The starting design was a nanobody (VHH) modelled against a DNA/RNA-binding protein Alba-like domain-containing protein from Schizosaccharomyces. All structures and effects described here came from computation, not experiment. Residues are numbered sequentially along each chain, not by an antibody scheme.

Target sequence: MYYYEGQQNRNMIISEKSNTKQLLKPLWDELLDKKEVSVVAEGDATVKLVSLIELAKRRCEEQNVSVRQSTSILPSIRTSGSGLEKETSSKAKLKIDLQVIEQTS

Starting design: EVQLVESGGGLVQPGGSLRLSCVGSGRSLSGYLMGWYRQAPGQEPEFLARILTEDLIIYADSVKGRFTISRDLAKSTVYLQMDYLKPEDTAVYYCNAVDLETFENAWGQGTQVTVSS

Predicted starting complex, target first:
Amino acid sequence: MYYYEGQQNRNMIISEKSNTKQLLKPLWDELLDKKEVSVVAEGDATVKLVSLIELAKRRCEEQNVSVRQSTSILPSIRTSGSGLEKETSSKAKLKIDLQVIEQTS
Amino acid sequence: EVQLVESGGGLVQPGGSLRLSCVGSGRSLSGYLMGWYRQAPGQEPEFLARILTEDLIIYADSVKGRFTISRDLAKSTVYLQMDYLKPEDTAVYYCNAVDLETFENAWGQGTQVTVSS
Repeated sequence: MYYYEGQQNRNMIISEKSNTKQLLKPLWDELLDKKEVSVVAEGDATVKLVSLIELAKRRCEEQNVSVRQSTSILPSIRTSGSGLEKETSSKAKLKIDLQVIEQTS
Repeated sequence: EVQLVESGGGLVQPGGSLRLSCVGSGRSLSGYLMGWYRQAPGQEPEFLARILTEDLIIYADSVKGRFTISRDLAKSTVYLQMDYLKPEDTAVYYCNAVDLETFENAWGQGTQVTVSS
């Protein structure tokens, strides 16, 4: 599990090597502690992100926790090489936010 | 495997109060999601309350404002304070623990609460 450095709010980052079962507990801990969690993945890791979020939502339902989901598709642009052989690539970045819906009196 | 034992049930008059306790055997409850359910004869179990953190507690609409869940992690105990009891609160009350890593359920044996004049 990784956090995005350089910001006050942190996103969980999922890679191709991530084990979604091992990520459920950290995701739950963050969601319960902060009432929200943001998870980000690029490329092939986006399938794991979707699977993790759907599992988390099922667990919330089973435990009577209501959540709101927000999904964003963000551009990710990378430049590699130098001089005359500079290359630019773009990969989709998927960000999913879950937020606990608190009960009101 | 956590083992749960409920206590504190009994007979009480309408408008009265009871406090239920649920003791977990030999393990810290910090690794579990703790909740309360009840079941009256011929009915499906009804969710009542769940404590996820000290700042995140969920109640069913039917008991909100009358029931209060709390826990004492040092005593491995979860409580359900029941106030302004009504005859329709008559049921067997069950404690539930859900393992945070496996999401497997553990249930207590239940304690009878009867609200009657």

Binder Leu33 (CDR1), Leu52 (CDR2) and Phe103 (CDR3) gathered around Trp28 on a helix of the target. Binder Arg50 hydrogen-bonded to target Gln63 and Asn64, while the rest of CDR2 reached target Leu32, Lys35, Val100 and Gln103. This design served as the first working design, against which mutants were compared.

## Mutant 1: Leu52Arg

Leu52Arg was predicted to diminish binding. The leucine had rested on target Trp28, Leu32 and Val65, whereas the arginine form could not be placed reliably. A charged side chain probably suited this nonpolar patch poorly.

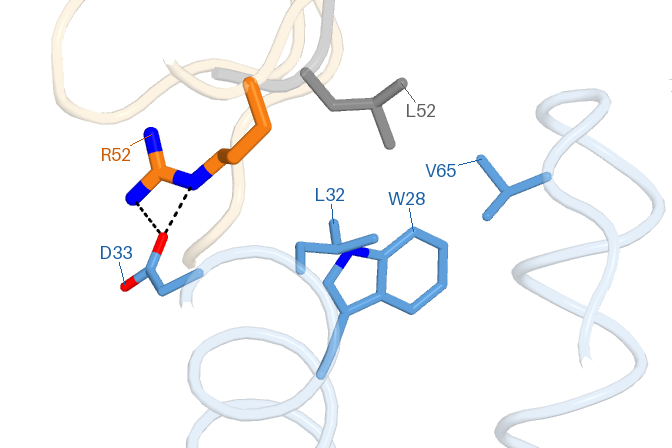
Leu52Arg beside target Trp28, Leu32, Asp33 and Val65, with the old side chain gray, the new one orange and target residues blue. In every panel, a dashed line is a polar contact in that particular model; the text counts only contacts that most of the models share.

## Mutant 2: Phe103Leu

The Phe103Leu form performed far worse than the working design in the prediction. The CDR3 phenylalanine had lain against target Leu24, Trp28 and Arg59, and the mutant had no dependable binding position. Leucine is also hydrophobic, but may have lacked the broad, flat face needed there.

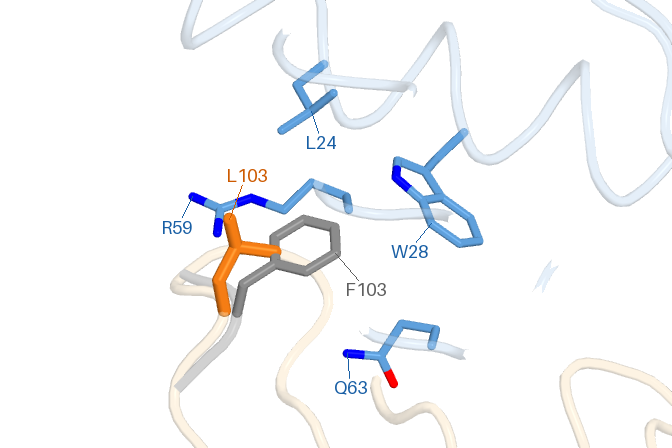
Phe103Leu laid onto the earlier design's pose, with target Leu24, Trp28, Arg59 and Gln63.

## Mutant 3: Arg50Pro + Asp55Asn

Arg50Pro + Asp55Asn was modelled as a far worse binder, with an uncertain placement. Arg50 had hydrogen-bonded to target Gln63 and Asn64, and Asp55 to target Lys35 through the backbone. Asparagine could in principle keep a backbone bond, while proline cannot replace arginine's donors, so Arg50Pro was the likelier cause, though it was not isolated.

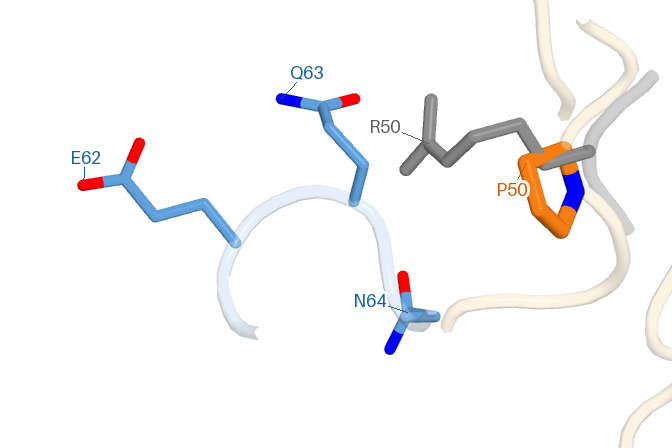
Arg50Pro laid onto the earlier design's pose, with target Glu62, Gln63 and Asn64.

## Mutant 4: Phe103Trp

Phe103Trp made predicted binding stronger. The tryptophan kept the contacts with target Leu24, Trp28 and Arg59 and extended to Gln63, from which binder Val98 withdrew. The larger ring system presumably covered the surface between these helices more fully. This mutant became the working design.

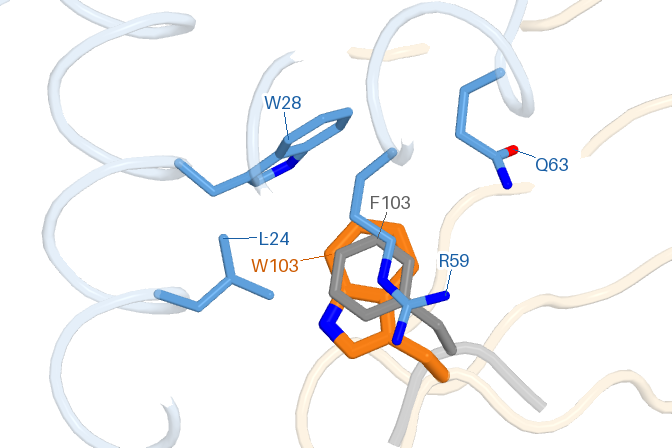
Phe103Trp among target Leu24, Trp28, Arg59 and Gln63.

## Mutant 5: Leu56Asn + Trp103Leu

Leu56Asn + Trp103Leu greatly diminished predicted binding, and no reliable complex emerged. Binder Leu56 had covered target Leu32, Lys35 and Val100, and Trp103 had spanned Leu24, Trp28, Arg59 and Gln63. Leucine at 103 had already fared badly alone, so the cost of a polar residue at 56 remained unknown.

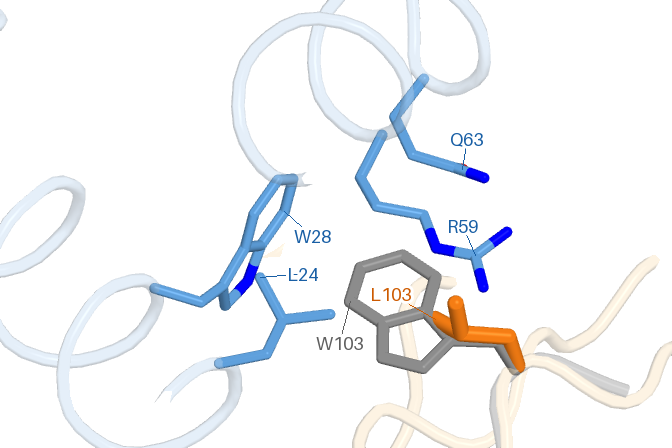
Trp103Leu laid onto the earlier design's pose, with target Leu24, Trp28, Arg59 and Gln63.

## Mutant 6: Leu56Ile

The Leu56Ile form was computed to perform worse than the working design. Isoleucine still met target Leu32 and Lys35 but no longer reached Val100, although binder Val98 regained target Gln63. Branching closer to the backbone apparently gave a poorer fit despite the same size.

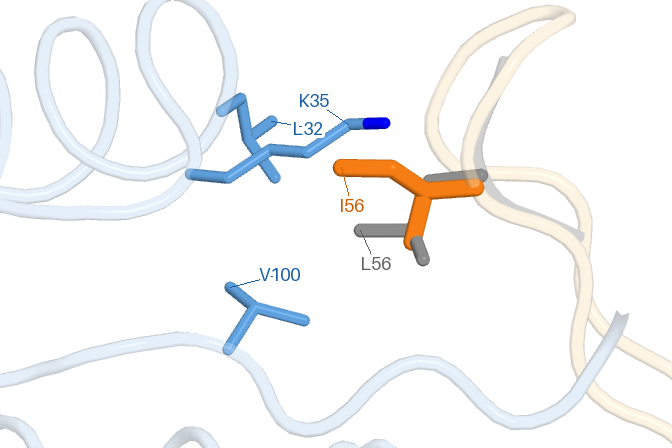
Leu56Ile with target Leu32, Lys35 and Val100.

## Mutant 7: Val98Leu + Trp103Phe

Val98Leu + Trp103Phe was predicted to be a far worse binder, and its position on the target was unresolved. Binder Val98 had only grazed target Gln63, which Trp103 also contacted. Phenylalanine at 103 had supported a defined complex in the starting design, suggesting that the bulkier residue at 98 added to the loss.

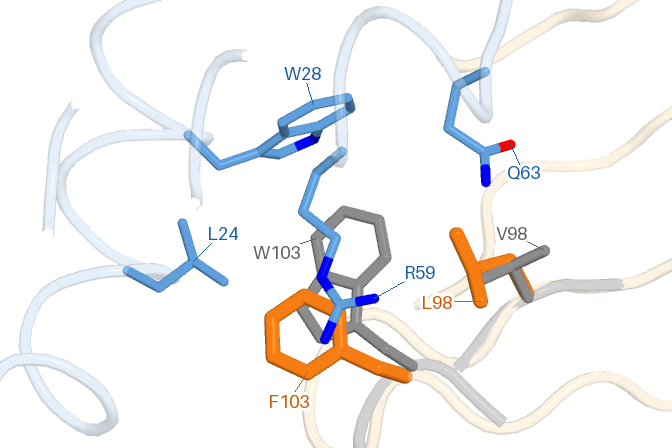
Val98Leu + Trp103Phe laid onto the earlier design's pose, with target Leu24, Trp28, Arg59 and Gln63.

## Mutant 8: Leu33Gln + Thr53Ile

Leu33Gln + Thr53Ile made modelled binding much weaker and left no trustworthy arrangement. Binder Leu33 had sat against target Trp28 and Gln63, and Thr53 against target Leu32. A polar amide beside Trp28 may have been unfavorable, but the two mutations could not be separated.

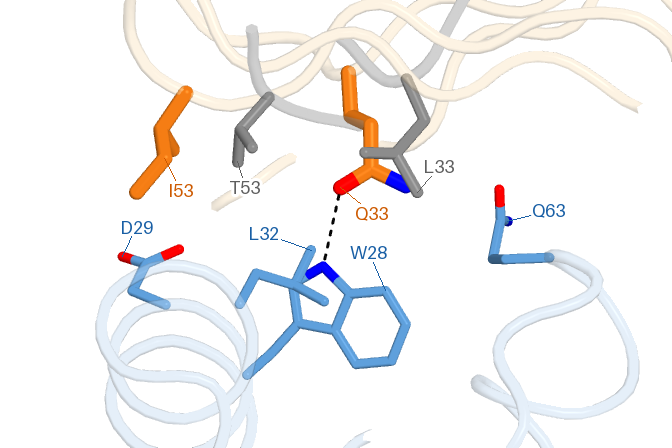
Leu33Gln + Thr53Ile with target Trp28, Asp29, Leu32 and Gln63.

## Mutant 9: Leu100Phe + Glu101Leu

Leu100Phe + Glu101Leu sharply reduced predicted binding. In CDR3, Leu100 had touched target Trp28 and Glu101 had lain along target Lys25; the mutant could not be positioned with confidence. Crowding by the new ring, or loss of an acid near the lysine, could have been responsible.

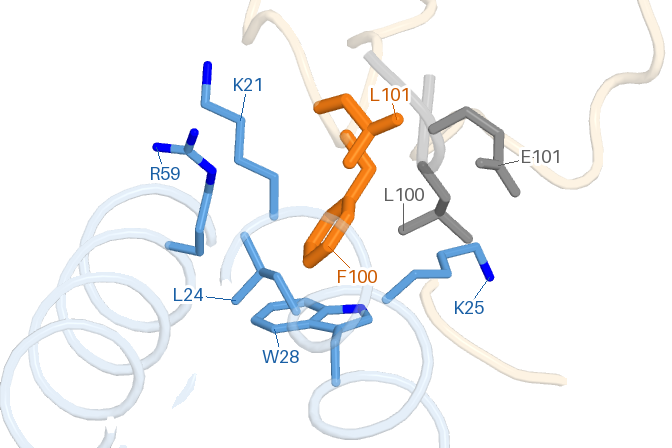
Leu100Phe + Glu101Leu with target Lys21, Leu24, Lys25, Trp28 and Arg59.

## Mutant 10: Ile58Tyr + Leu100Pro

In the model, the Ile58Tyr + Leu100Pro form performed far better than the working design. Ile58 had contacted target Asn64 and Gln103; the tyrosine instead lay across Val65, Ser66 and Gln103 and hydrogen-bonded to the backbone of target Ile101. Pro100 met target Lys25, where leucine had met Trp28. Binder Val98 regained target Gln63, while Arg50 lost its bond to Asn64.

Wider coverage of the target's loops and a stiffer CDR3 were both plausible contributors, and neither could be credited alone. Both mutations were carried forward.

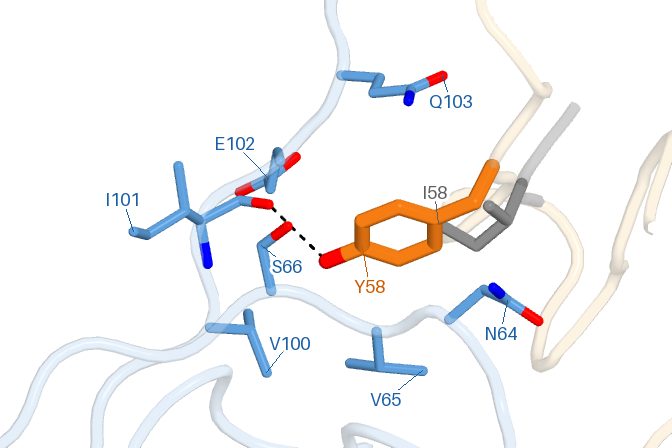
Ile58Tyr with target Asn64, Val65, Ser66, Ile101 and Gln103.

## Mutant 11: Tyr58Phe

Tyr58Phe was predicted to be about as good a binder as the working design. Phenylalanine kept the contacts with target Val65, Ser66 and Gln103 but lost the hydrogen bond to Ile101, and binder Leu56 picked up target Leu32. The ring therefore seemed to matter more than the hydroxyl. Tyrosine was retained.

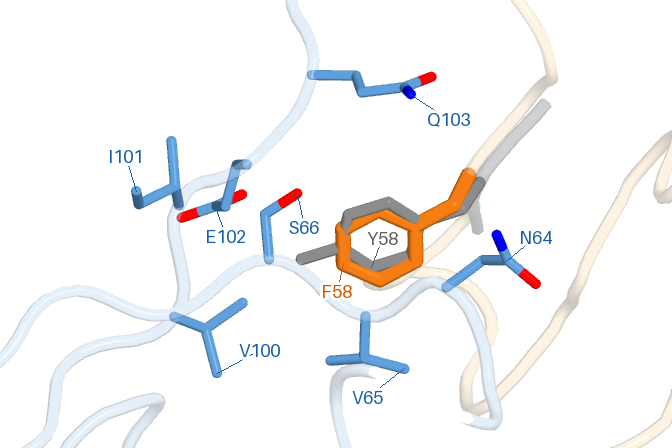
Tyr58Phe with target Val65, Ser66, Ile101 and Gln103.

## Mutant 12: Leu33Ile + Pro100Leu

Leu33Ile + Pro100Leu made computed binding far weaker. Ile33 still touched target Trp28 and Gln63, and Leu100 returned from target Lys25 to Trp28. Elsewhere, binder Phe47, Leu52 and Tyr58 lost target Asn64, Val65 and Ser66, respectively, although Arg50 regained Asn64 and Leu56 gained Leu32. These scattered changes suggested a shift in seating, which either mutation might have caused.

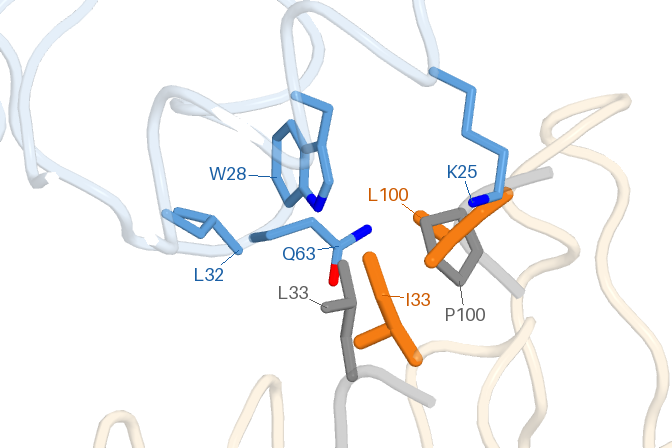
Leu33Ile + Pro100Leu with target Lys25, Trp28, Leu32 and Gln63.

## Mutant 13: Thr53Glu + Tyr58Ile

Thr53Glu + Tyr58Ile greatly diminished predicted binding. Glu53 contacted target Leu32, which threonine had only brushed, but brought its negative charge close to target Asp33. Ile58 touched target Asn64 and Val65, giving up Ser66, Gln103 and the bond to Ile101, while binder Arg50 bonded to Asn64 again. Charge repulsion and loss of the ring may both have contributed.

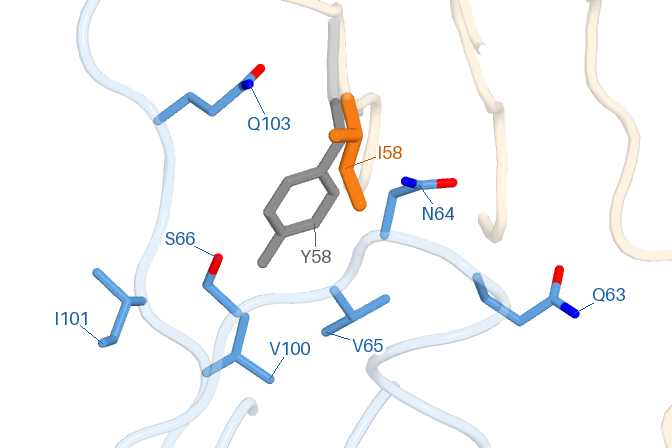
Tyr58Ile with target Asn64, Val65, Ser66, Ile101 and Gln103.

## Mutant 14: Asp55Ser + Ile57Leu

The Asp55Ser + Ile57Leu form was predicted to outperform the working design. Asp55 had by then been only marginally in contact with target Lys35 and Glu102, whereas Ser55 hydrogen-bonded to Lys35. Position 57 skimmed target Gln103 before and after, and Tyr58 lost its contact with that residue. The new bond and removal of an acid near Glu102 offered a possible explanation, but Ile57Leu could not be excluded. The pair entered the working design.

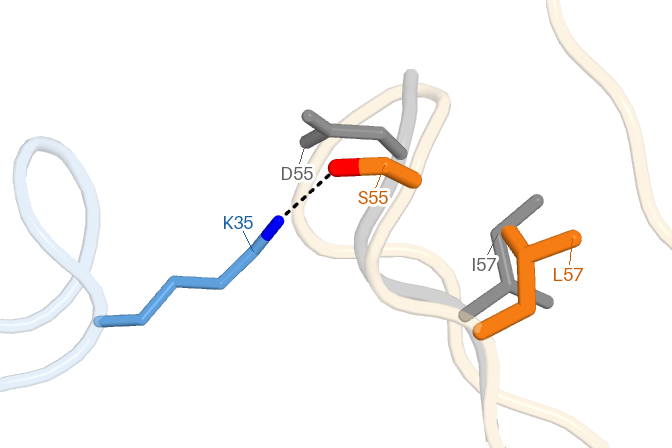
Asp55Ser + Ile57Leu with target Lys35.

## Mutant 15: Pro100Thr

Pro100Thr was modelled as a worse binder. Proline had rested on target Lys25 and Trp28; threonine kept Trp28 and hydrogen-bonded to Lys25. However, binder Leu52 lost target Trp28, Ser55 lost its bond to Lys35, and Lys64 left target Gln103 as Tyr58 regained it. Proline's rigidity may have helped seat the wider interface, outweighing a local hydrogen bond.

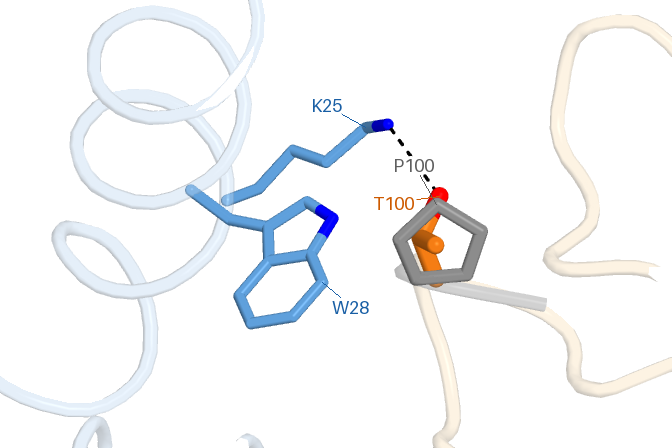
Pro100Thr with target Lys25 and Trp28.

## Mutant 16: Val98Ile

Val98Ile made predicted binding far weaker, and the complex was no longer well defined. The valine had touched target Gln63, a modest contact that did not explain so large an effect. Together with the earlier mutant containing Val98Leu, this suggested little room for a larger side chain.

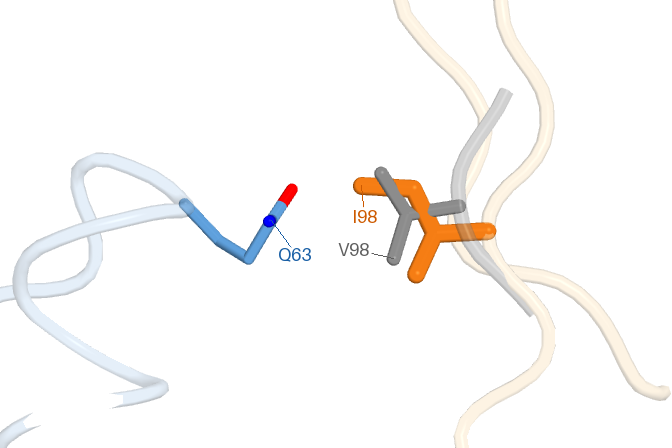
Val98Ile with target Gln63.

## Mutant 17: Arg50Gly + Tyr59Ser

Arg50Gly + Tyr59Ser severely diminished computed binding, leaving no credible placement. Arg50 had lain against target Gln63 and hydrogen-bonded to its side chain and backbone. Tyr59 had bonded to target Gln103 through the backbone, which serine could in principle also do. Suspicion again fell on removal of the arginine, although it was never tested alone.

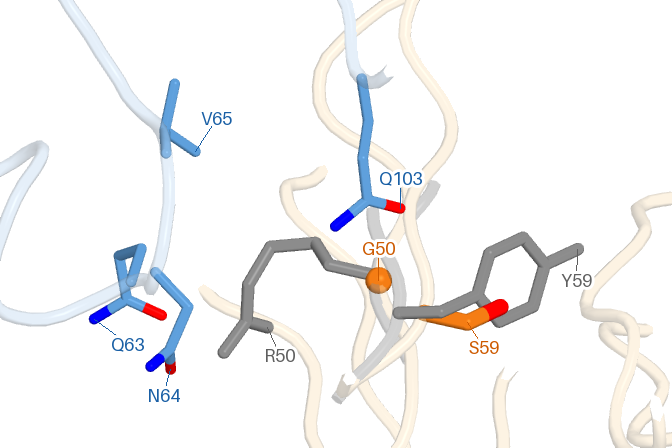
Arg50Gly + Tyr59Ser laid onto the earlier design's pose, with target Gln63, Asn64, Val65 and Gln103.

## Mutant 18: Glu101Tyr + Trp103Ala

The Glu101Tyr + Trp103Ala form performed far worse in the prediction, and its binding mode was uncertain. Glu101 had contacted target Lys25, while alanine was too small to replace tryptophan across target Leu24, Trp28, Arg59 and Gln63. Losing the ring probably sufficed, so the effect of Glu101Tyr stayed unclear.

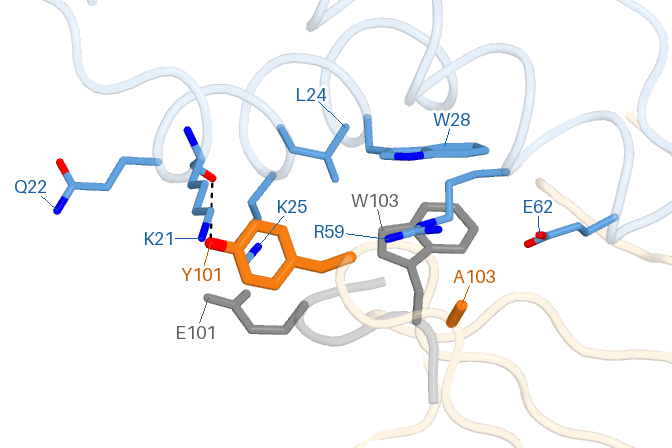
Glu101Tyr + Trp103Ala with target Leu24, Lys25, Trp28 and Arg59.

## Final design

The best design overall was mutant 14, which differed from the start by Asp55Ser + Ile57Leu + Ile58Tyr + Leu100Pro + Phe103Trp. It was predicted to bind far better than the starting design, with a confidently modelled interface.

Final sequence: EVQLVESGGGLVQPGGSLRLSCVGSGRSLSGYLMGWYRQAPGQEPEFLARILTESLLYYADSVKGRFTISRDLAKSTVYLQMDYLKPEDTAVYYCNAVDPETWENAWGQGTQVTVSS

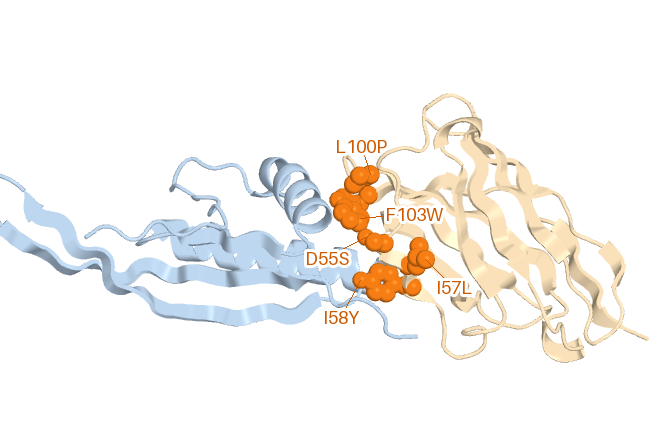
The whole final complex, with the target pale blue, the binder pale orange and side chains that differ from the start as orange spheres.

## What the target favored

The predictions favored nonpolar coverage of the target's helical face around Trp28. Binder position 103 called for a large aromatic, with tryptophan ahead of phenylalanine and leucine well behind. Leucine suited position 52, against target Trp28, Leu32 and Val65, and position 56, where it reached target Val100. Proline was preferred at 100 and valine at 98. On the target's loops, tyrosine or phenylalanine at binder position 58 served about equally. Evidence from paired mutations also supported keeping Arg50 to hydrogen-bond to target Gln63, Ser55 beside target Lys35, Leu33 against target Trp28 and Glu101 near target Lys25.

The predictions argued against arginine at binder position 52, smaller side chains at 103, enlargement at 98 and, less certainly, an acid at 53 near target Asp33. Even conservative hydrophobic swaps could be costly, and side-chain shape appeared to count for more than an added hydrogen bond at 58 or 100.